Researcher: The target is a DUF4402 domain-containing protein from Shewanella, and the binder is a 68-residue minibinder.

Target sequence: MKLFFGLATAIAQAHFNLVVPLSIEQTKPIEMGDIYNIANIHCELTAQGSQGEGCASSNTSLGKLMLKGNETEQVLITVTPVTNNSVFFTPIFDNGKQSLSVSLSSTATEISIGGAITVTESANLGPQSISYLIEVNYQ

Starting binder: DEEFAEQLAAAVSSNMRSNGDLIERVEEVEPIPSPNDDSRRYRILFLMKSGPFVRMEFDEEGNSVALN

Predicted structure:
Amino acid sequence: MKLFFGLATAIAQAHFNLVVPLSIEQTKPIEMGDIYNIANIHCELTAQGSQGEGCASSNTSLGKLMLKGNETEQVLITVTPVTNNSVFFTPIFDNGKQSLSVSLSSTATEISIGGAITVTESANLGPQSISYLIEVNYQ
Amino acid sequence: DEEFAEQLAAAVSSNMRSNGDLIERVEEVEPIPSPNDDSRRYRILFLMKSGPFVRMEFDEEGNSVALN
């Protein structure tokens, strides 16, 4: 039996330039408040507050995202609707859209985010949460 | 190959964590071919501890790349 694999060793150099990596973190979740459990009812949370027949309370708050990266760069942020057994949820930025172009500064950039819920025919009662998708890239 | 993609995702995650990102786990790593280039790009899907999924694209050196 031969266990030799042609072992070779070398010293090599790595060259690098440390940069601020692009990052995004949700620092405050989107709080949609109480929603009536009625199939196909709608509630939307924006900077103007909650609106729609599905909004059962005003105990709401916008989500907050914290964005960091190279200052002087532009970043495109895109969010995508998501569904589960209880709701169809569409995240919405303050511009009313699901995408936002942001110019970075030397400090972290805070972004507000709301959204819209439509209740499904199979909705469960009680407190729930849903994870949504954020796509972030330099432009 | 898959081994390189996993190593790249780990390195990128470590760099992002050093910058303060609270990453729960890497969910997906997808190699993306470049139509005019032999290089690969990597689309990485992160689950954040704060709840959202975050998707970003990186080059073979782990740098964030522009779309287009």
């Amino acid at each position: 039996m031969k266990l030799f694999f042609g072992l070779a060793t070398a010293i090599a150099q790595a060259h690098f330039n440390l940069v601020v990596p692009l990052s995004i973190e949700q620092t405050k979740p989107i709080e949609m408040g109480d929603i009536y459990n009625i199939a196909n009812i709608h509630c939307e949370l924006t900077a103007q507050g909650s609106q729609g027949e599905g909004c059962a309370s005003s105990n709401t708050s916008l989500g907050k995202l914290m964005l960091k990266g190279n200052e002087t760069e532009q970043v495109l942020i895109t969010v995508t609707p998501v569904t589960n057994n209880s709701v169809f949820f569409t995240p919405i930025f303050d511009n009313g859209k699901q995408s936002l172009s942001v110019s970075l500064s030397s400090t972290a950039t805070e972004i507000s985010i709301g959204g819209a819920i439509t209740v499904t025919e199979s909705a469960n009662l009680g407190p729930q949460s849903i994870s949504y998708l954020i796509e972030v890239n330099y432009q | 190959d898959e081994e390189f993609a996993e190593q790249l995702a780990a390195a990128v995650s470590s760099n992002m964590r050093s910058n303060g990102d609270l990453i729960e786990r890497v969910e997906e790593v997808e190699p993306i071919p470049s139509p005019n280039d032999d290089s690969r790009r990597y689309r990485i899907l992160f689950l954040m501890k704060s709840g959202p999924f975050v998707r970003m694209e990186f080059d073979e050196e782990g740098n964030s790349v522009a779309l287009n």

Where is the site?

Modeller: It lies mainly along two largely strand-forming stretches of the target, Val20 to Gln26 and Ser131 to Gln139. All structures and binding effects here are computed, not measured. Each variant makes substitutions in the best binder so far, called the reference.

Researcher: How does the binder's Leu22 to Thr variant compare with the start?

Modeller: Its predicted affinity falls short. Binder Leu22, in a loop, makes a backbone hydrogen bond to target Glu25. The variant has no reliable pose, so contacts cannot explain the drop.

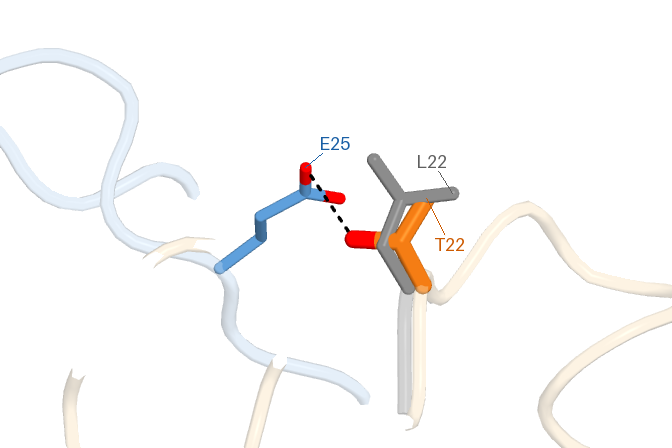
Binder Leu22 to Thr beside target Glu25, with the old side chain gray, the new one orange and the target blue. The close-ups each come from a single predicted structure, whose polar contacts are dashed; the text goes by what most predictions agree on, which may be fewer bonds.

Researcher: Is binding preserved with Phe53 to Thr plus Ser64 to Leu?

Modeller: No, predicted binding is greatly reduced. Phe53, on the binder's third strand, lies against target Ser131 and Leu133 and pairs its backbone with Tyr132 and Ile134. Binder loop residue Ser64 meets target Tyr138. Threonine probably covers less surface, but either substitution could be responsible.

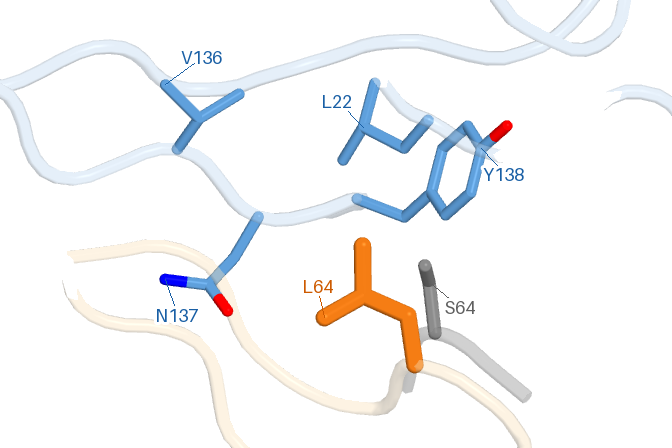
Ser64 to Leu, overlaid on the reference pose, near target Leu22 and Tyr138.

Researcher: Does Arg55 to Lys give better predicted affinity?

Modeller: No, poorer. Binder Arg55 continues that strand pairing, rests on target Leu133 and forms a salt bridge with Glu135. Lysine keeps the charge, which suggests that arginine's reach or branched, hydrogen-bonding tip matters too.

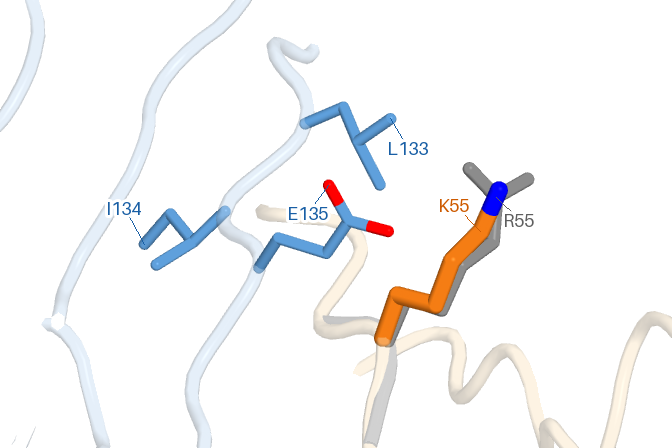
Arg55 to Lys, overlaid on the reference pose, near target Leu133 and Glu135.

Researcher: True or false: Met16 to Tyr weakens predicted binding.

Modeller: True, severely. Met16, in the binder's first helix, has no consistent target contact, and the variant cannot be placed reliably. A bulky ring may disturb local packing.

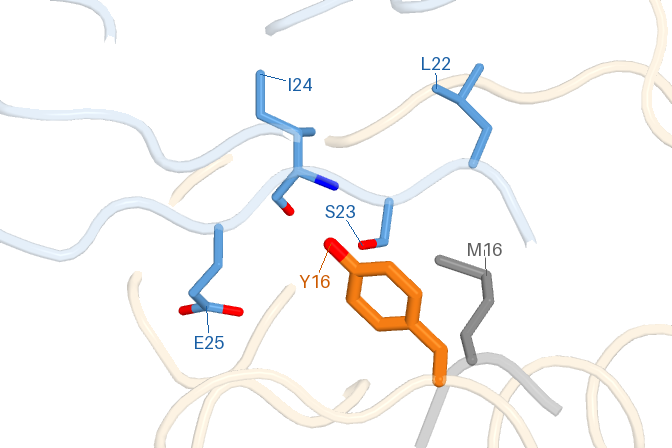
Met16 to Tyr, overlaid on the reference pose, near target Leu22 through Glu25.

Researcher: How does Asp21 to Tyr compare with the reference?

Modeller: It falls far short in the predictions. Binder loop residue Asp21 hydrogen-bonds to target Ser23 but sits near the similarly negative Glu25. Tyrosine removes that charge, yet its ring may fit poorly.

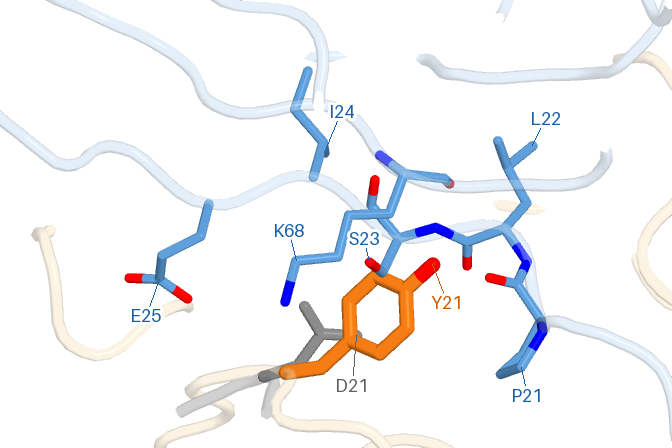
Asp21 to Tyr, overlaid on the reference pose, near target Ser23 and Glu25.

Researcher: Is binding preserved with Glu57 to Gln?

Modeller: Predicted binding is preserved and improved, making this the reference. Either residue, on the third strand, makes a backbone hydrogen bond to target Asn137, so contacts don't explain the gain. Removing a negative charge near target Glu135 may help.

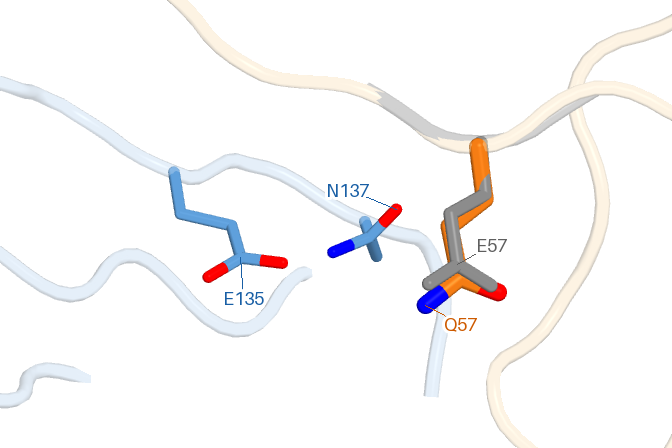
Glu57 to Gln beside target Glu135 and Asn137.

Researcher: Does Phe53 to Trp with Ser64 to Ile improve predicted affinity?

Modeller: No, it is far poorer, with no dependable pose. Both side chains grow, which may crowd the contacts at target Leu133 or Tyr138, but their effects cannot be separated.

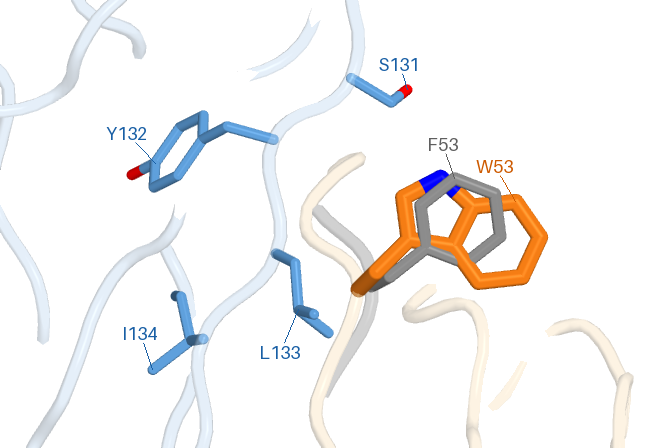
Phe53 to Trp, overlaid on the reference pose, near target Ser131 through Ile134.

Researcher: True or false: Val65 to Met lowers predicted affinity.

Modeller: True. Either residue in this loop only grazes target Asn137 and Tyr138. Binder Asp21 and Gln57 even gain packing against target Ser23 and Asn137, respectively, leaving the loss unexplained.

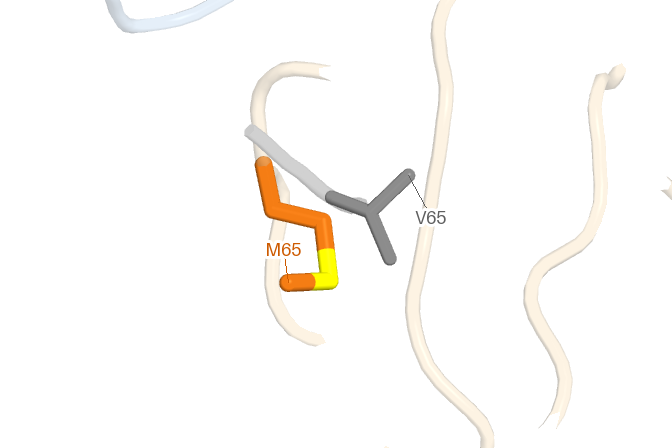
Val65 to Met, with no target residue close enough to draw.

Researcher: How does Phe53 to Lys with Leu67 to Ala compare?

Modeller: Its computed affinity falls far short. Binder loop residue Leu67 rests against target Asn137 and pairs its backbone with Tyr138. Alanine trims that side chain, while lysine puts a charge where a ring covered target Leu133. Both could hurt.

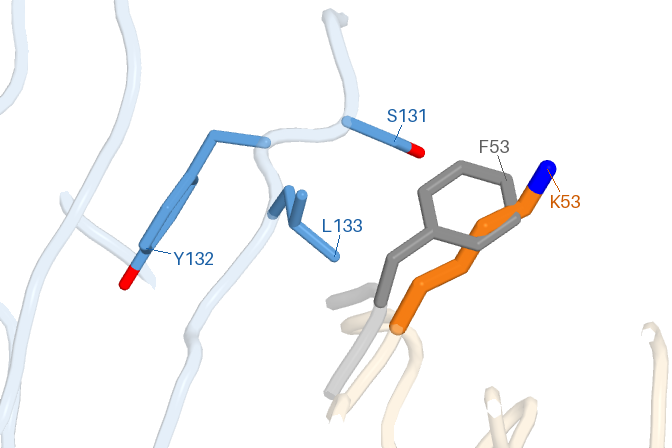
Phe53 to Lys beside target Ser131, Tyr132 and Leu133.

Researcher: Is binding preserved with Ser50 to Leu plus Pro52 to Asp?

Modeller: No, modelled binding drops sharply. Binder loop residue Ser50 contacts target Gln26, including through a backbone hydrogen bond. Pro52, on the binder's third strand, nestles against target Gln26, Tyr132 and Ile134. Aspartate probably suits that largely nonpolar patch poorly, though leucine may contribute.

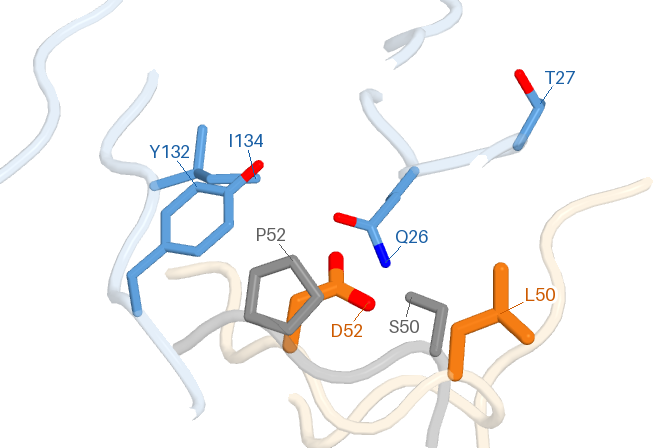
Ser50 to Leu and Pro52 to Asp beside target Gln26, Tyr132 and Ile134.

Researcher: Does Gln7 to Glu with Leu67 to Ala give better predicted affinity?

Modeller: No, poorer. Binder position 7, in the first helix, makes no lasting target contact either way. Ala67 still touches target Asn137 but loses the backbone pairing with Tyr138. A larger side chain may steady that pairing, although the added charge could also matter.

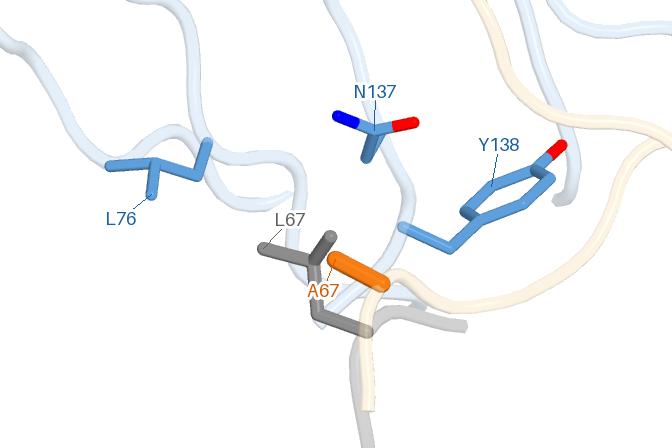
Leu67 to Ala beside target Leu76, Asn137 and Tyr138.

Researcher: True or false: Asn19 to Gly with Leu67 to Ile weakens predicted binding.

Modeller: True. Binder Asn19, in the first helix, leans on target Pro21, whereas glycine merely brushes target Lys68. Ile67 keeps leucine's contacts, which points toward the glycine without isolating it.

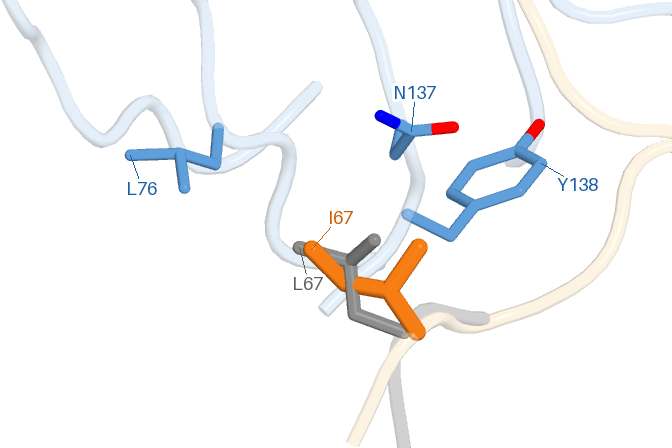
Leu67 to Ile beside target Leu76, Asn137 and Tyr138.

Researcher: How does Gly20 to Glu compare with the reference?

Modeller: It is predicted to fall far short. Binder Gly20 scarcely reaches target Glu25, and the variant's placement is uncertain. This loop may need glycine's flexibility, or the two glutamates may repel.

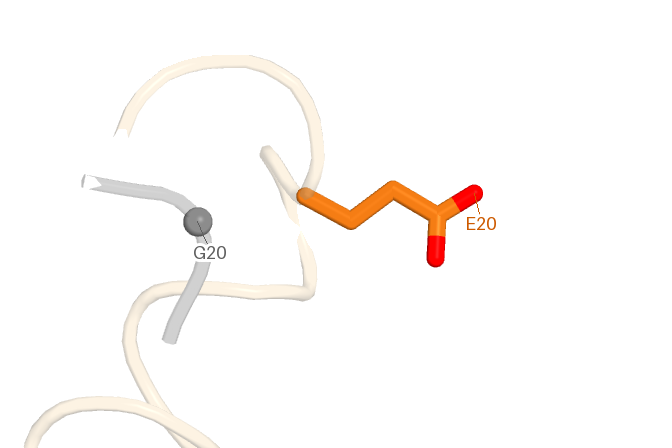
Gly20 to Glu, with no target residue close enough to draw.

Researcher: Is binding preserved with Phe53 to Leu plus Arg55 to Val?

Modeller: No, computed binding is much reduced. Both original side chains lie against target Leu133, and valine cannot form the salt bridge to target Glu135. Each substitution's share is unknown.

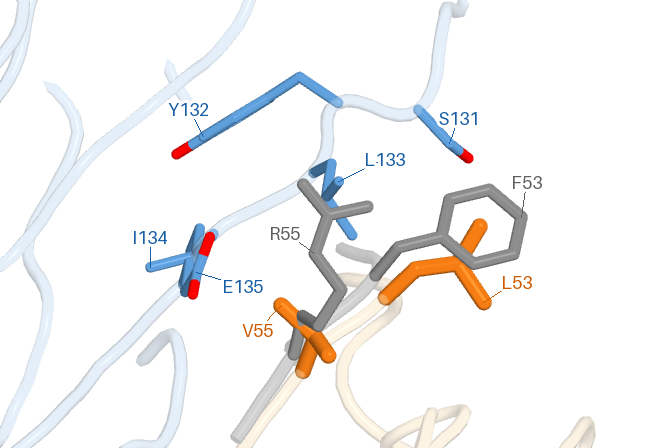
Phe53 to Leu and Arg55 to Val beside target Ser131 through Glu135.

Researcher: Does Arg55 to Tyr improve predicted affinity?

Modeller: No, it is far poorer, and no clear pose emerges. Together with the lysine and valine variants, this suggests that target Glu135 is best met by arginine's charge and shape combined.

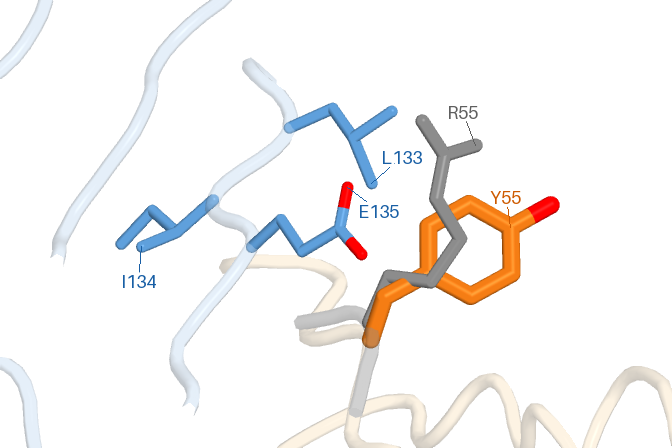
Arg55 to Tyr beside target Leu133, Ile134 and Glu135.

Researcher: True or false: Asp21 to Met weakens predicted binding.

Modeller: False; it is predicted to bind better and becomes the reference. Packing against target Ser23 replaces the hydrogen bond. Since tyrosine also removes the charge yet fares badly, methionine's slender, flexible shape probably matters.

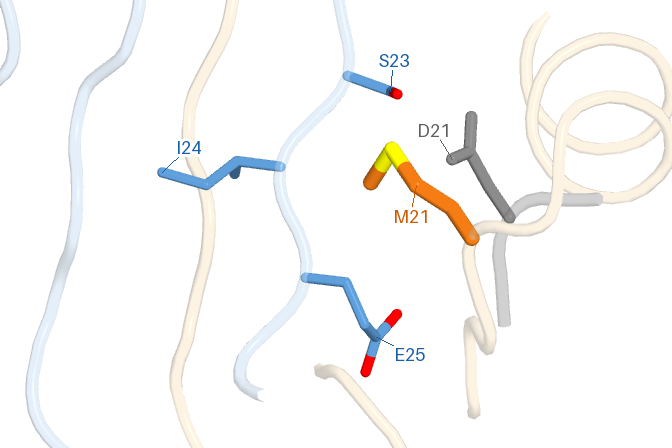
Asp21 to Met beside target Ser23, Ile24 and Glu25.

Researcher: How does Pro52 to Arg with Phe53 to Val compare?

Modeller: Its modelled affinity falls far short. The original pair covers target Ser131 through Ile134. A long, charged side chain and a small, branched one probably match that surface poorly, though neither is isolated here.

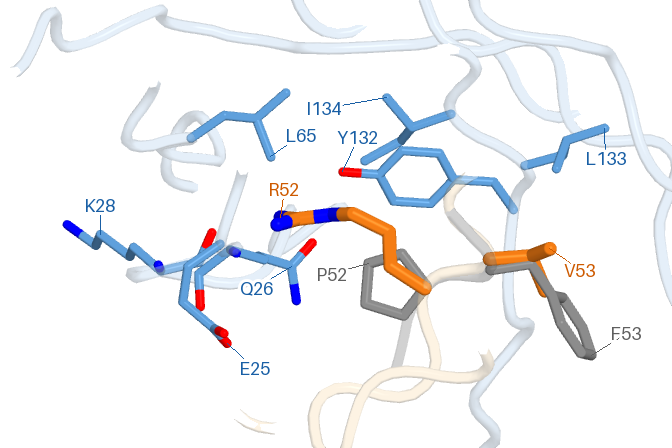
Pro52 to Arg and Phe53 to Val, overlaid on the reference pose, near target Gln26, Tyr132 and Leu133.

Researcher: Is binding preserved with Met16 to Leu plus binder Leu22 to Thr?

Modeller: Preserved and improved in the predictions, so this becomes the reference. Binder Met16 by now rests against target Ser23, which leucine only skims. Thr22 keeps its predecessor's packing and backbone bond with target Glu25 and adds a hydrogen bond, plausibly through its hydroxyl. Binder Met48 also gains contact with that glutamate. Threonine alone fares worse in the starting binder, so its effect may depend on Leu16 or the substitutions already retained.

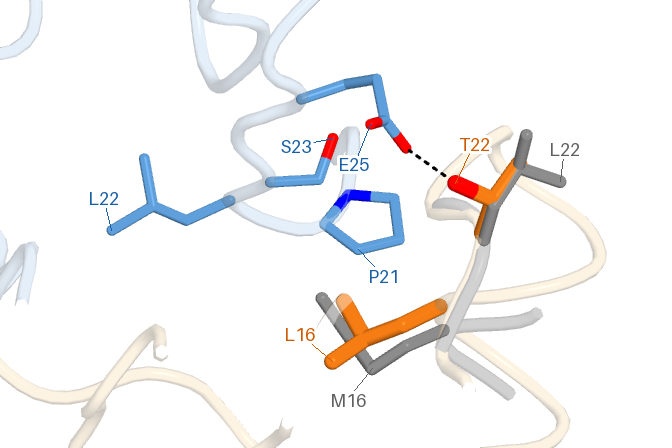
Binder Met16 to Leu and Leu22 to Thr beside target Pro21, Ser23 and Glu25.

Researcher: Does Leu16 to Val with Val54 to Gln give better predicted affinity?

Modeller: No, far poorer. Binder Val54, on the third strand, sits against target Ile24 and Ile134, while Leu16 has only marginal contact. Burying a polar amide between isoleucines is probably costly, but the helix substitution may also hurt.

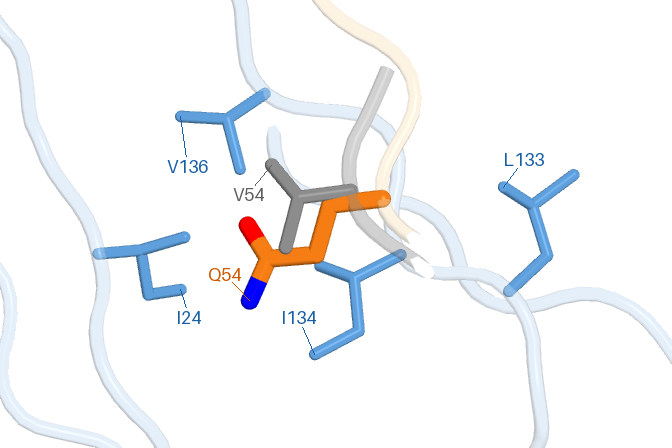
Val54 to Gln, overlaid on the reference pose, near target Ile24 and Ile134.

Researcher: Which design is best overall?

Modeller: The one carrying Glu57 to Gln, Asp21 to Met, Met16 to Leu and Leu22 to Thr. Its predicted binding is far better than the start's, and its interface is modelled with confidence.

Its sequence: DEEFAEQLAAAVSSNLRSNGMTIERVEEVEPIPSPNDDSRRYRILFLMKSGPFVRMQFDEEGNSVALN

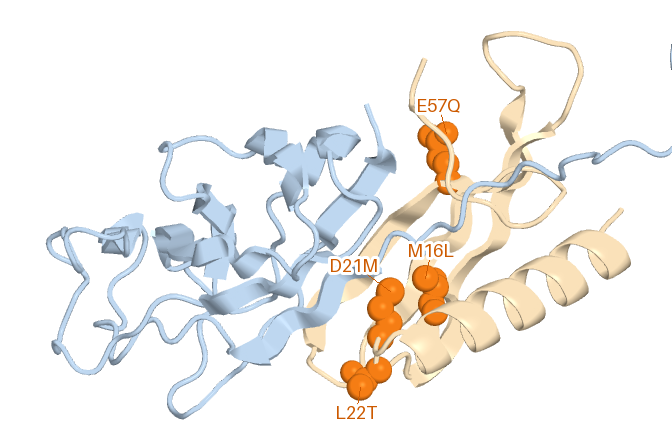
The final complex, with the target pale blue, the binder pale orange and side chains that differ from the start as orange spheres.

Researcher: What does this target want from a binder?

Modeller: The predictions favor a strand paired with target Tyr132 through Val136. On the binder, that means Pro52, aromatic Phe53 and nonpolar Val54 for packing, though their evidence comes from paired substitutions, plus Arg55 for the salt bridge and neutral Gln57. Binder Leu67 extends the pairing to target Tyr138.

Along target Pro21 through Gln26, they favor binder Asn19, Gly20, flexible Met21 and small, polar Ser50, with hydrogen-bonding Thr22 accompanied by Leu16. They disfavor tyrosine at binder positions 16 and 21, glutamate at 20, methionine at 65, and every variant tried that alters positions 52 through 55.